# Side-chain replacements in a minibinder against a Brachybacterium thermonuclease family protein

The target was a thermonuclease family protein from Brachybacterium.

Target sequence: MSTAEGYAIAYVIDGDTIDVTTPSGETQRVRLLGINTPPEVSHNDEPAQCGGEEATEQLRALLPEGTSVHLQSDTAADDEDRYGRLLRYVELETGADVGHELISAGYAHAWVPASVPDPDRLDAYQDATDEAEAANAGSWATCPSLGESR

Starting binder sequence: SPYPGVKVNPELLRKMPFVRRVVERISRLAEENPELGVEVEIEDRPGQLPEYIIYFRARGEERVIPAYDADELYGILRYALWKVRKAVEELRQ

The two are predicted to dock like this:
Amino acid sequence: MSTAEGYAIAYVIDGDTIDVTTPSGETQRVRLLGINTPPEVSHNDEPAQCGGEEATEQLRALLPEGTSVHLQSDTAADDEDRYGRLLRYVELETGADVGHELISAGYAHAWVPASVPDPDRLDAYQDATDEAEAANAGSWATCPSLGESR
Amino acid sequence: SPYPGVKVNPELLRKMPFVRRVVERISRLAEENPELGVEVEIEDRPGQLPEYIIYFRARGEERVIPAYDADELYGILRYALWKVRKAVEELRQ
């Protein structure tokens, strides 16, 4: 009885979105659950924000193409968003929580969309966000405010 | 197209200078390295999901990658640029 699934990184789209190769060889888009990164570009009358490109580059460094990962769902959250992207925590084979790592390094913050239930890891992610900000980690050191205007 | 190796609606480039900058870099590398066969096409689909489809070809491989908004479009184009740069580095070895 094996619960292991052979997901592998196909490519990183941006700081909170990746494509993985499924065990059947298909590509599936994953949105990292419970985090947000600054937008790399302006859209919908909102300005581009400091740190967006850096978040993408940091996530690519954590998830080189071909890296084996585990996808963890959270029953407190929806399984997919309105685009059909899987809402998952992404874990390295070491057990490291990639979203948590990105937050701790100062490139993401704890976040949920308006009007959706809080995922189980949100409180821990908020603690990590507060610690990274207090430590001036990553983009907190170079940006006036990371992810404030959401 | 003023960007060899890249097919894109000129209005998109005018509205999104960040896209134009990446397109220019991809196009330059495509022109300088014709043996890589770099081609990128950006299909914009107003009012539809996905809003964009990126057709990316290099070194005989082709990928068709949807983008659901401008952030994803930009990220996919930066991924394409990164892949082309890696391919150029491998040629020089």

All structures and binding outcomes here were computed, and none was measured.

## Mutant 1: I65->G, A67->S, D71->K

Introducing these binder replacements was predicted to lower binding sharply relative to the start. I65 had rested against target Y11, A67 had grazed target R29, and D71 had hydrogen-bonded to the backbone of target V41. Losing a hydrophobic side chain and reversing a charge could both have hurt, but the mutant could not be placed reliably.

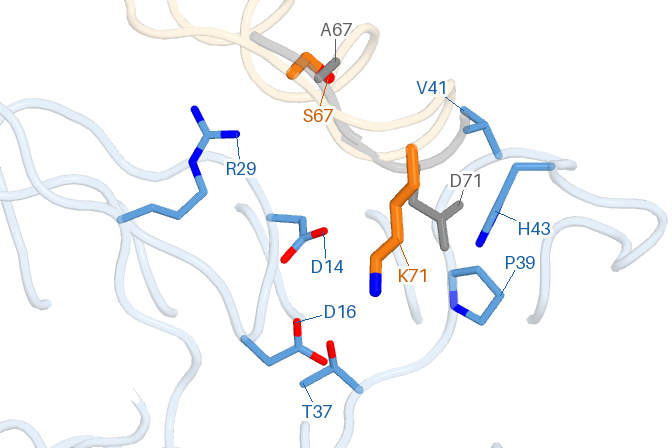
D71->K and A67->S near target R29, P39 and V41, with old side chains gray, new ones orange and target residues blue. The close-ups each come from a single predicted structure, whose polar contacts are dashed; the discussion ignores those that don't recur across predictions.

## Mutant 2: R63->E, I65->V, E72->D

I judged this set a heavy loser for predicted binding. R63 and I65 had contacted target Y11, while E72 had formed salt bridges with target R29 and R85. Valine and aspartate offered less reach and glutamate reversed a charge, but no dependable complex emerged to show which mattered.

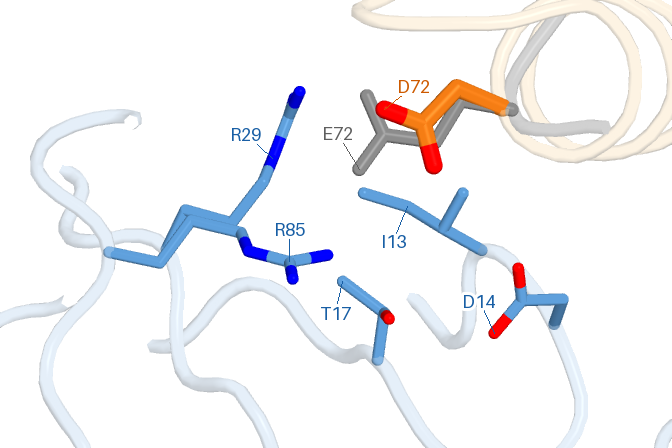
E72->D near target I13, R29 and R85.

## Mutant 3: L49->I, I65->L

The model output for this pair was impaired binding. L49 had lain against target Y83, and I65 against target Y11. Both replacements kept size and hydrophobicity, suggesting sensitivity to branching, although the mutant's placement was uncertain.

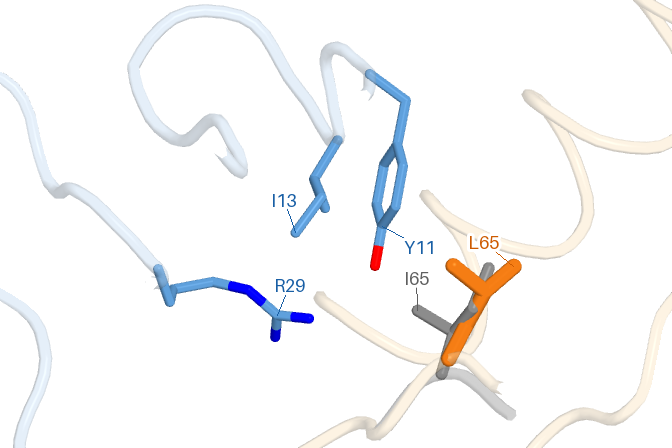
I65->L near target Y11, I13 and R29.

## Mutant 4: R63->Y, I76->V, K83->P

Predicted binding under these replacements was severely impaired. R63 had touched target Y11, I76 had touched target I13, and K83 had paired with target E65. No reliable arrangement was found. Proline removed the charge for that salt bridge and may also have distorted the binder's third helix.

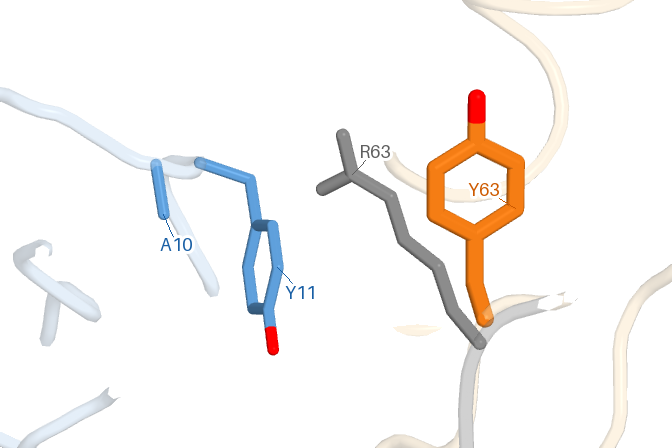
R63->Y laid onto the earlier design's pose, near target A10 and Y11.

## Mutant 5: R25->E, G75->L

Introducing this pair was predicted to raise binding greatly, and both replacements entered the running best. G75 had made a backbone hydrogen bond to target R60, whereas leucine nestled against target I13, D14 and E40. Filling that space probably helped, though R25->E, with no steady target contact, was not tested separately.

Binder W82 also gained contact with target R60. The improvement came despite the binder losing E72's salt bridge to target R85, Y74's hydrogen bond to target E53 and I76's contact with target I13.

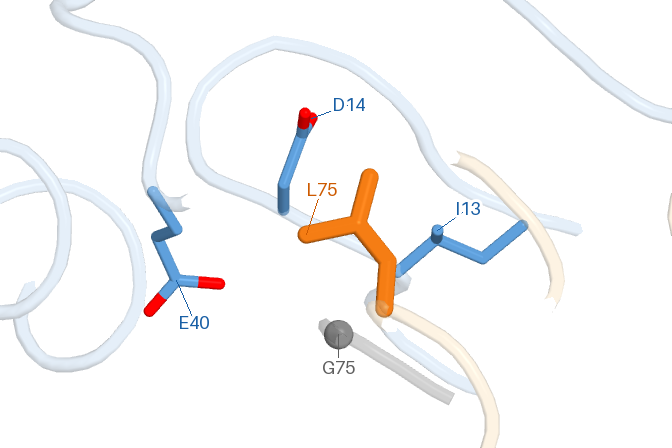
G75->L near target I13, D14 and E40.

## Mutant 6: R63->N, I65->M

I rated this pair a major loser for modelled binding. In the running best, R63 hydrogen-bonded to the backbone of target A10, paired with target E65 and joined I65 against target Y11. Asparagine lacked arginine's reach and charge, a possible cause, but the new contacts could not be established.

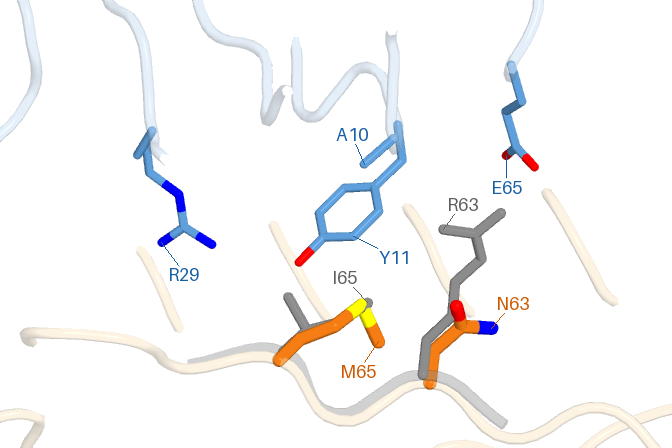
R63->N and I65->M near target A10, Y11 and E65.

## Mutant 7: R63->K, I65->Y

The model returned greatly impaired binding for this pair, with no trustworthy placement. Lysine kept the positive charge that had faced target E65, so charge alone was not enough here. Arginine's shape may have mattered, or tyrosine may have crowded target Y11.

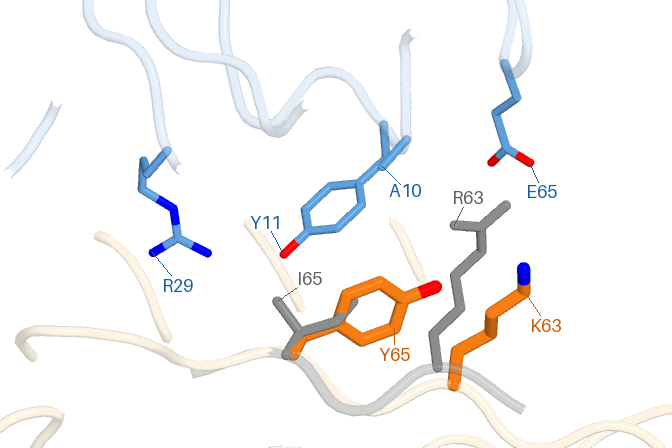
R63->K and I65->Y near target A10, Y11 and E65.

## Mutant 8: F18->Y, D44->E, A80->V

Computed binding under these replacements was impaired. F18 had only brushed target V41, while tyrosine lay against target H43. Binder positions 44 and 80 had no steady target contact before or after, so the contacts did not explain the decline.

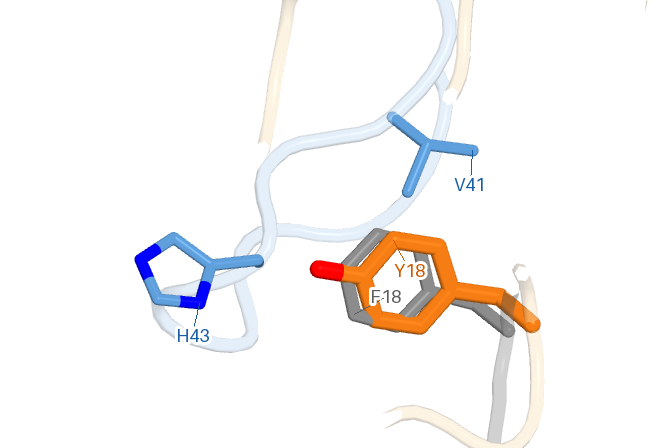
F18->Y near target V41 and H43.

## Mutant 9: D71->T, Y74->L

Introducing this pair was predicted to leave binding about the same, and the running best stayed unchanged. Threonine lost D71's hydrogen bond to target H43, while leucine kept Y74's contact with target V41. Binder F18 gained contacts with target D45 and E46, including a backbone hydrogen bond to the former, which may have compensated.

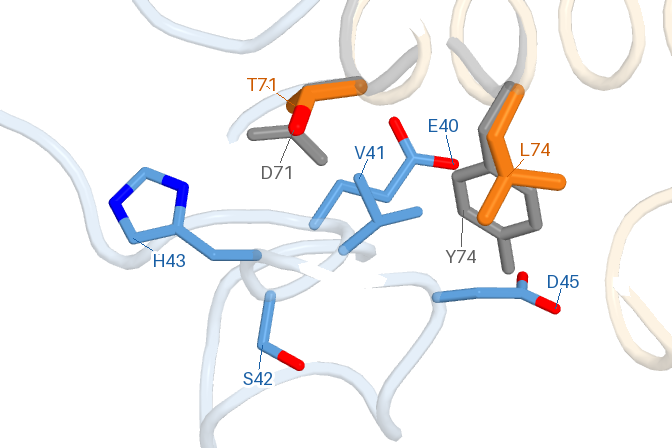
Y74->L and D71->T near target V41, H43 and D45.

## Mutant 10: R63->L, L75->R, R78->Y

I called this set a heavy loser for predicted binding. L63 retained only the contact with target Y11. R75 paired with target D14 but sat near the like charge of target R85. Y78 touched target E40 and V41, giving up R78's salt bridges to target E40 and E53. The new ion pair apparently could not offset these costs.

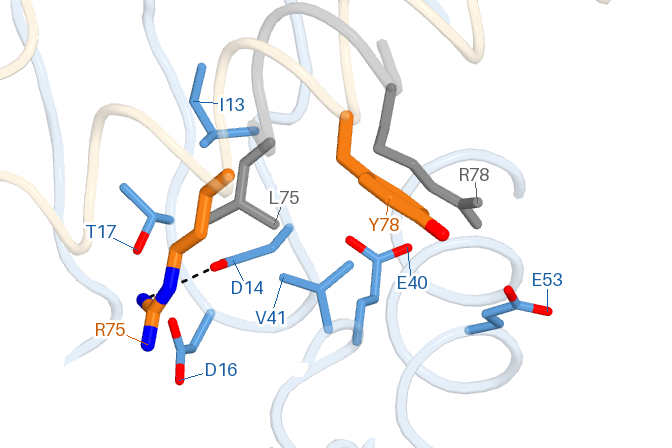
L75->R and R78->Y near target D14, E40 and E53.

## Mutant 11: M16->L, F18->Y, I42->V

The model output for this set was improved binding, and all three replacements joined the running best. Y18 settled against target V41 and H43, where phenylalanine had only skimmed the valine. Binder positions 16 and 42 made no steady target contact. The fuller contact may have helped, but mutant 8 had also carried F18->Y, so the accompanying replacements evidently mattered.

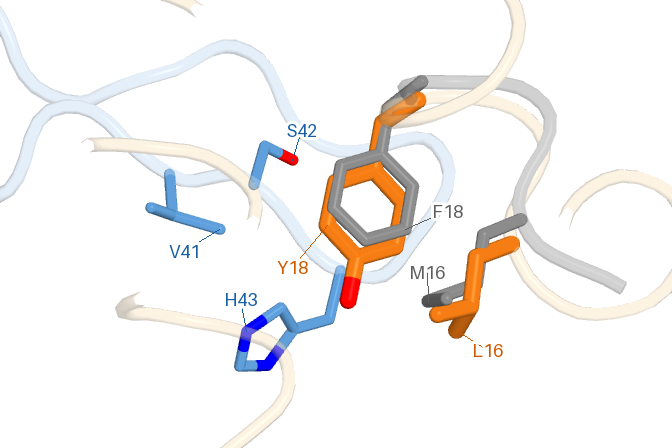
F18->Y and M16->L with target V41, S42 and H43.

## Mutant 12: V64->E, L75->K

Modelled binding under this pair was impaired. Binder position 64 grazed target Y11 before and after. K75 still touched target I13 and gained a salt bridge with target D14, but lost leucine's contact with target E40, while binder Y18 slipped off target V41. As in mutant 10, a charge at position 75 seemed a poor trade for leucine, though it was not isolated.

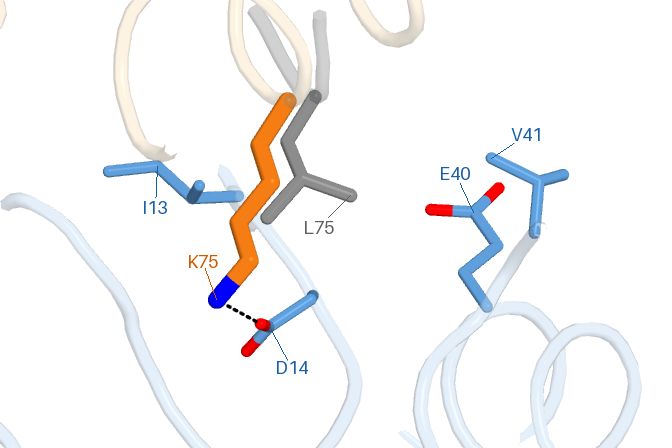
L75->K near target I13, D14 and E40.

## Mutant 13: R63->K, E72->D, Y79->W

Introducing these replacements was predicted to lower binding steeply. K63 lost arginine's salt bridge to target E65, and W79 hydrogen-bonded to that glutamate without lying against it as tyrosine had. D72 still paired with target R29 but made less close contact.

Binder E61 also approached the like charge of target E65, while binder Y18 and Y68 left target V41 and Y83, respectively. Several small losses may have added up.

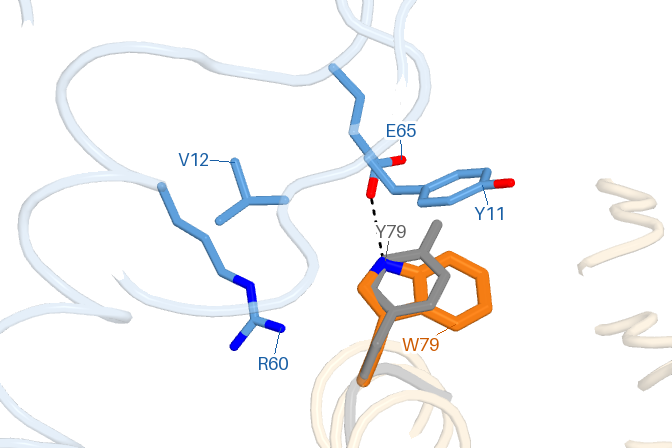
Y79->W near target Y11, R60 and E65.

## Mutant 14: I65->Q, R78->K

I marked this pair a major loser for computed binding. Glutamine put a polar group where isoleucine had met target Y11, and lysine may have spanned target E40 and E53 less well than arginine. Without a dependable complex, both explanations remained tentative.

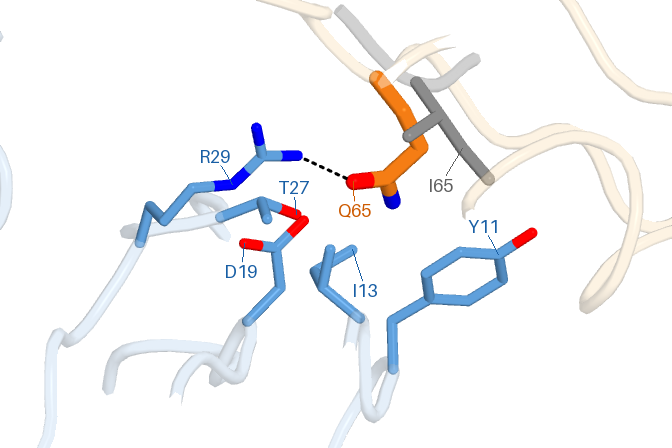
I65->Q near target Y11, I13 and R29.

## Mutant 15: Y18->N, W82->Y

The model gave severely impaired binding for this pair. N18 only brushed target V41 and S42, where tyrosine had covered target V41 and H43. Y82 kept tryptophan's contact with target R60. Reduced aromatic surface at either position could have been responsible.

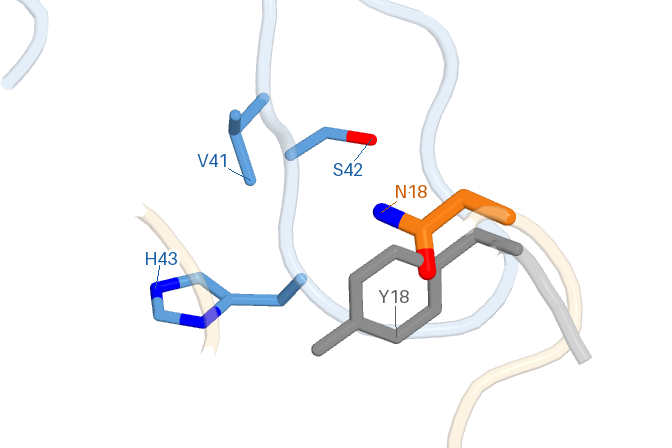
Y18->N near target V41, S42 and H43.

## Mutant 16: Y18->L, A67->D, Y68->M

Predicted binding under these replacements was greatly impaired. They removed the rings that had met target V41, H43 and Y83, and added a charge where alanine had grazed target R29. The mutant's position was too uncertain to separate these effects.

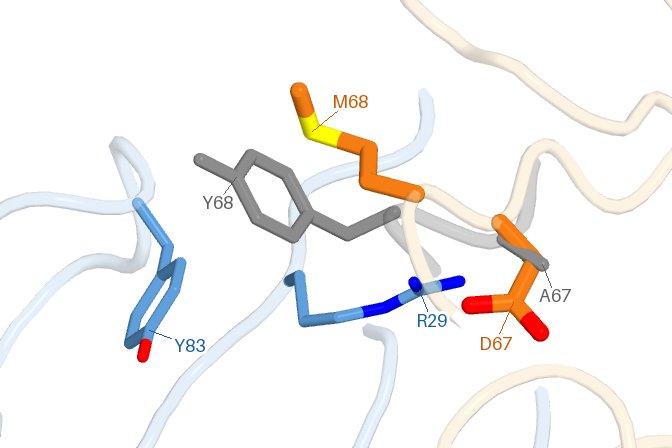
Y68->M and A67->D laid onto the earlier design's pose, near target R29 and Y83.

## Mutant 17: R63->I, K83->N

Introducing this pair was predicted to lower binding sharply, and no reliable complex emerged. R63 and K83 had both formed salt bridges with target E65, so removing their positive charges was a plausible cause.

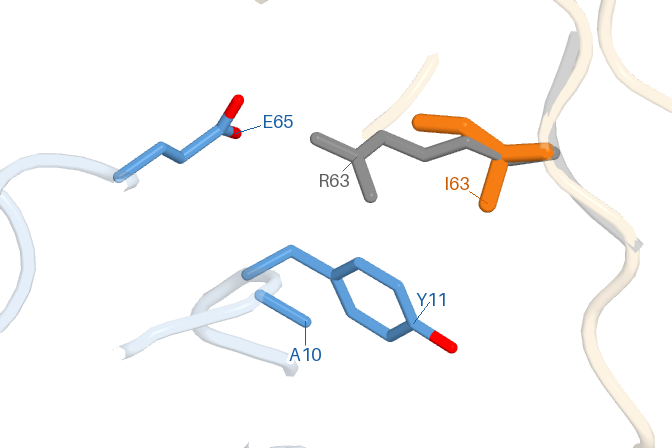
R63->I laid onto the earlier design's pose, near target A10, Y11 and E65.

## The resulting design

Mutant 11 was the overall best, with far better predicted binding than the start and a confidently modelled interface. It carried M16->L, F18->Y, R25->E, I42->V and G75->L.

Final binder sequence: SPYPGVKVNPELLRKLPYVRRVVEEISRLAEENPELGVEVEVEDRPGQLPEYIIYFRARGEERVIPAYDADELYLILRYALWKVRKAVEELRQ

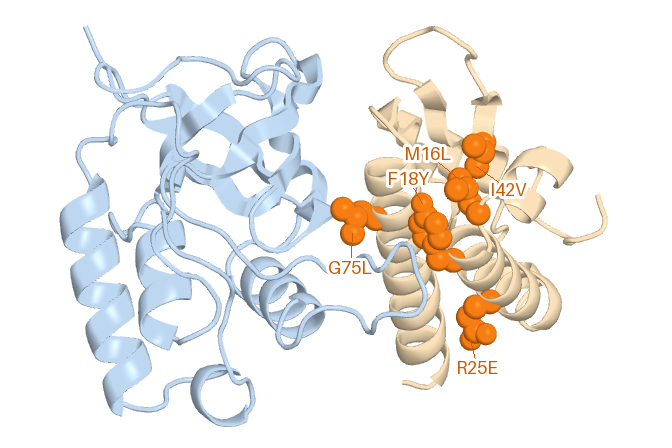
The whole final complex, with the target pale blue, the binder pale orange and side chains that differ from the start as orange spheres.

## What this target wants from a binder

The predictions favored leucine at binder position 75, against target I13, D14 and E40, and, depending on its companions, tyrosine at 18, against target V41 and H43. The favored design also kept branched, hydrophobic I65 and aromatic Y79 on target Y11, with the rings of Y68 on target Y83 and W82 on target R60.

Long charged binder side chains supplied the salt bridges: R63 and K83 to target E65, R78 to target E40 and E53, and E72 to target R29. Binder P66 added a backbone hydrogen bond to target R29. Binder positions 71 and 74 were more forgiving, accepting threonine and leucine together.

The predictions disfavored mutants with a positive charge at 75, no aromatic ring at 18, or any tested replacement at 63, 65, 72, 78 or 83, even a conservative one. Every mutant combined replacements, so these preferences for individual positions remained inferences.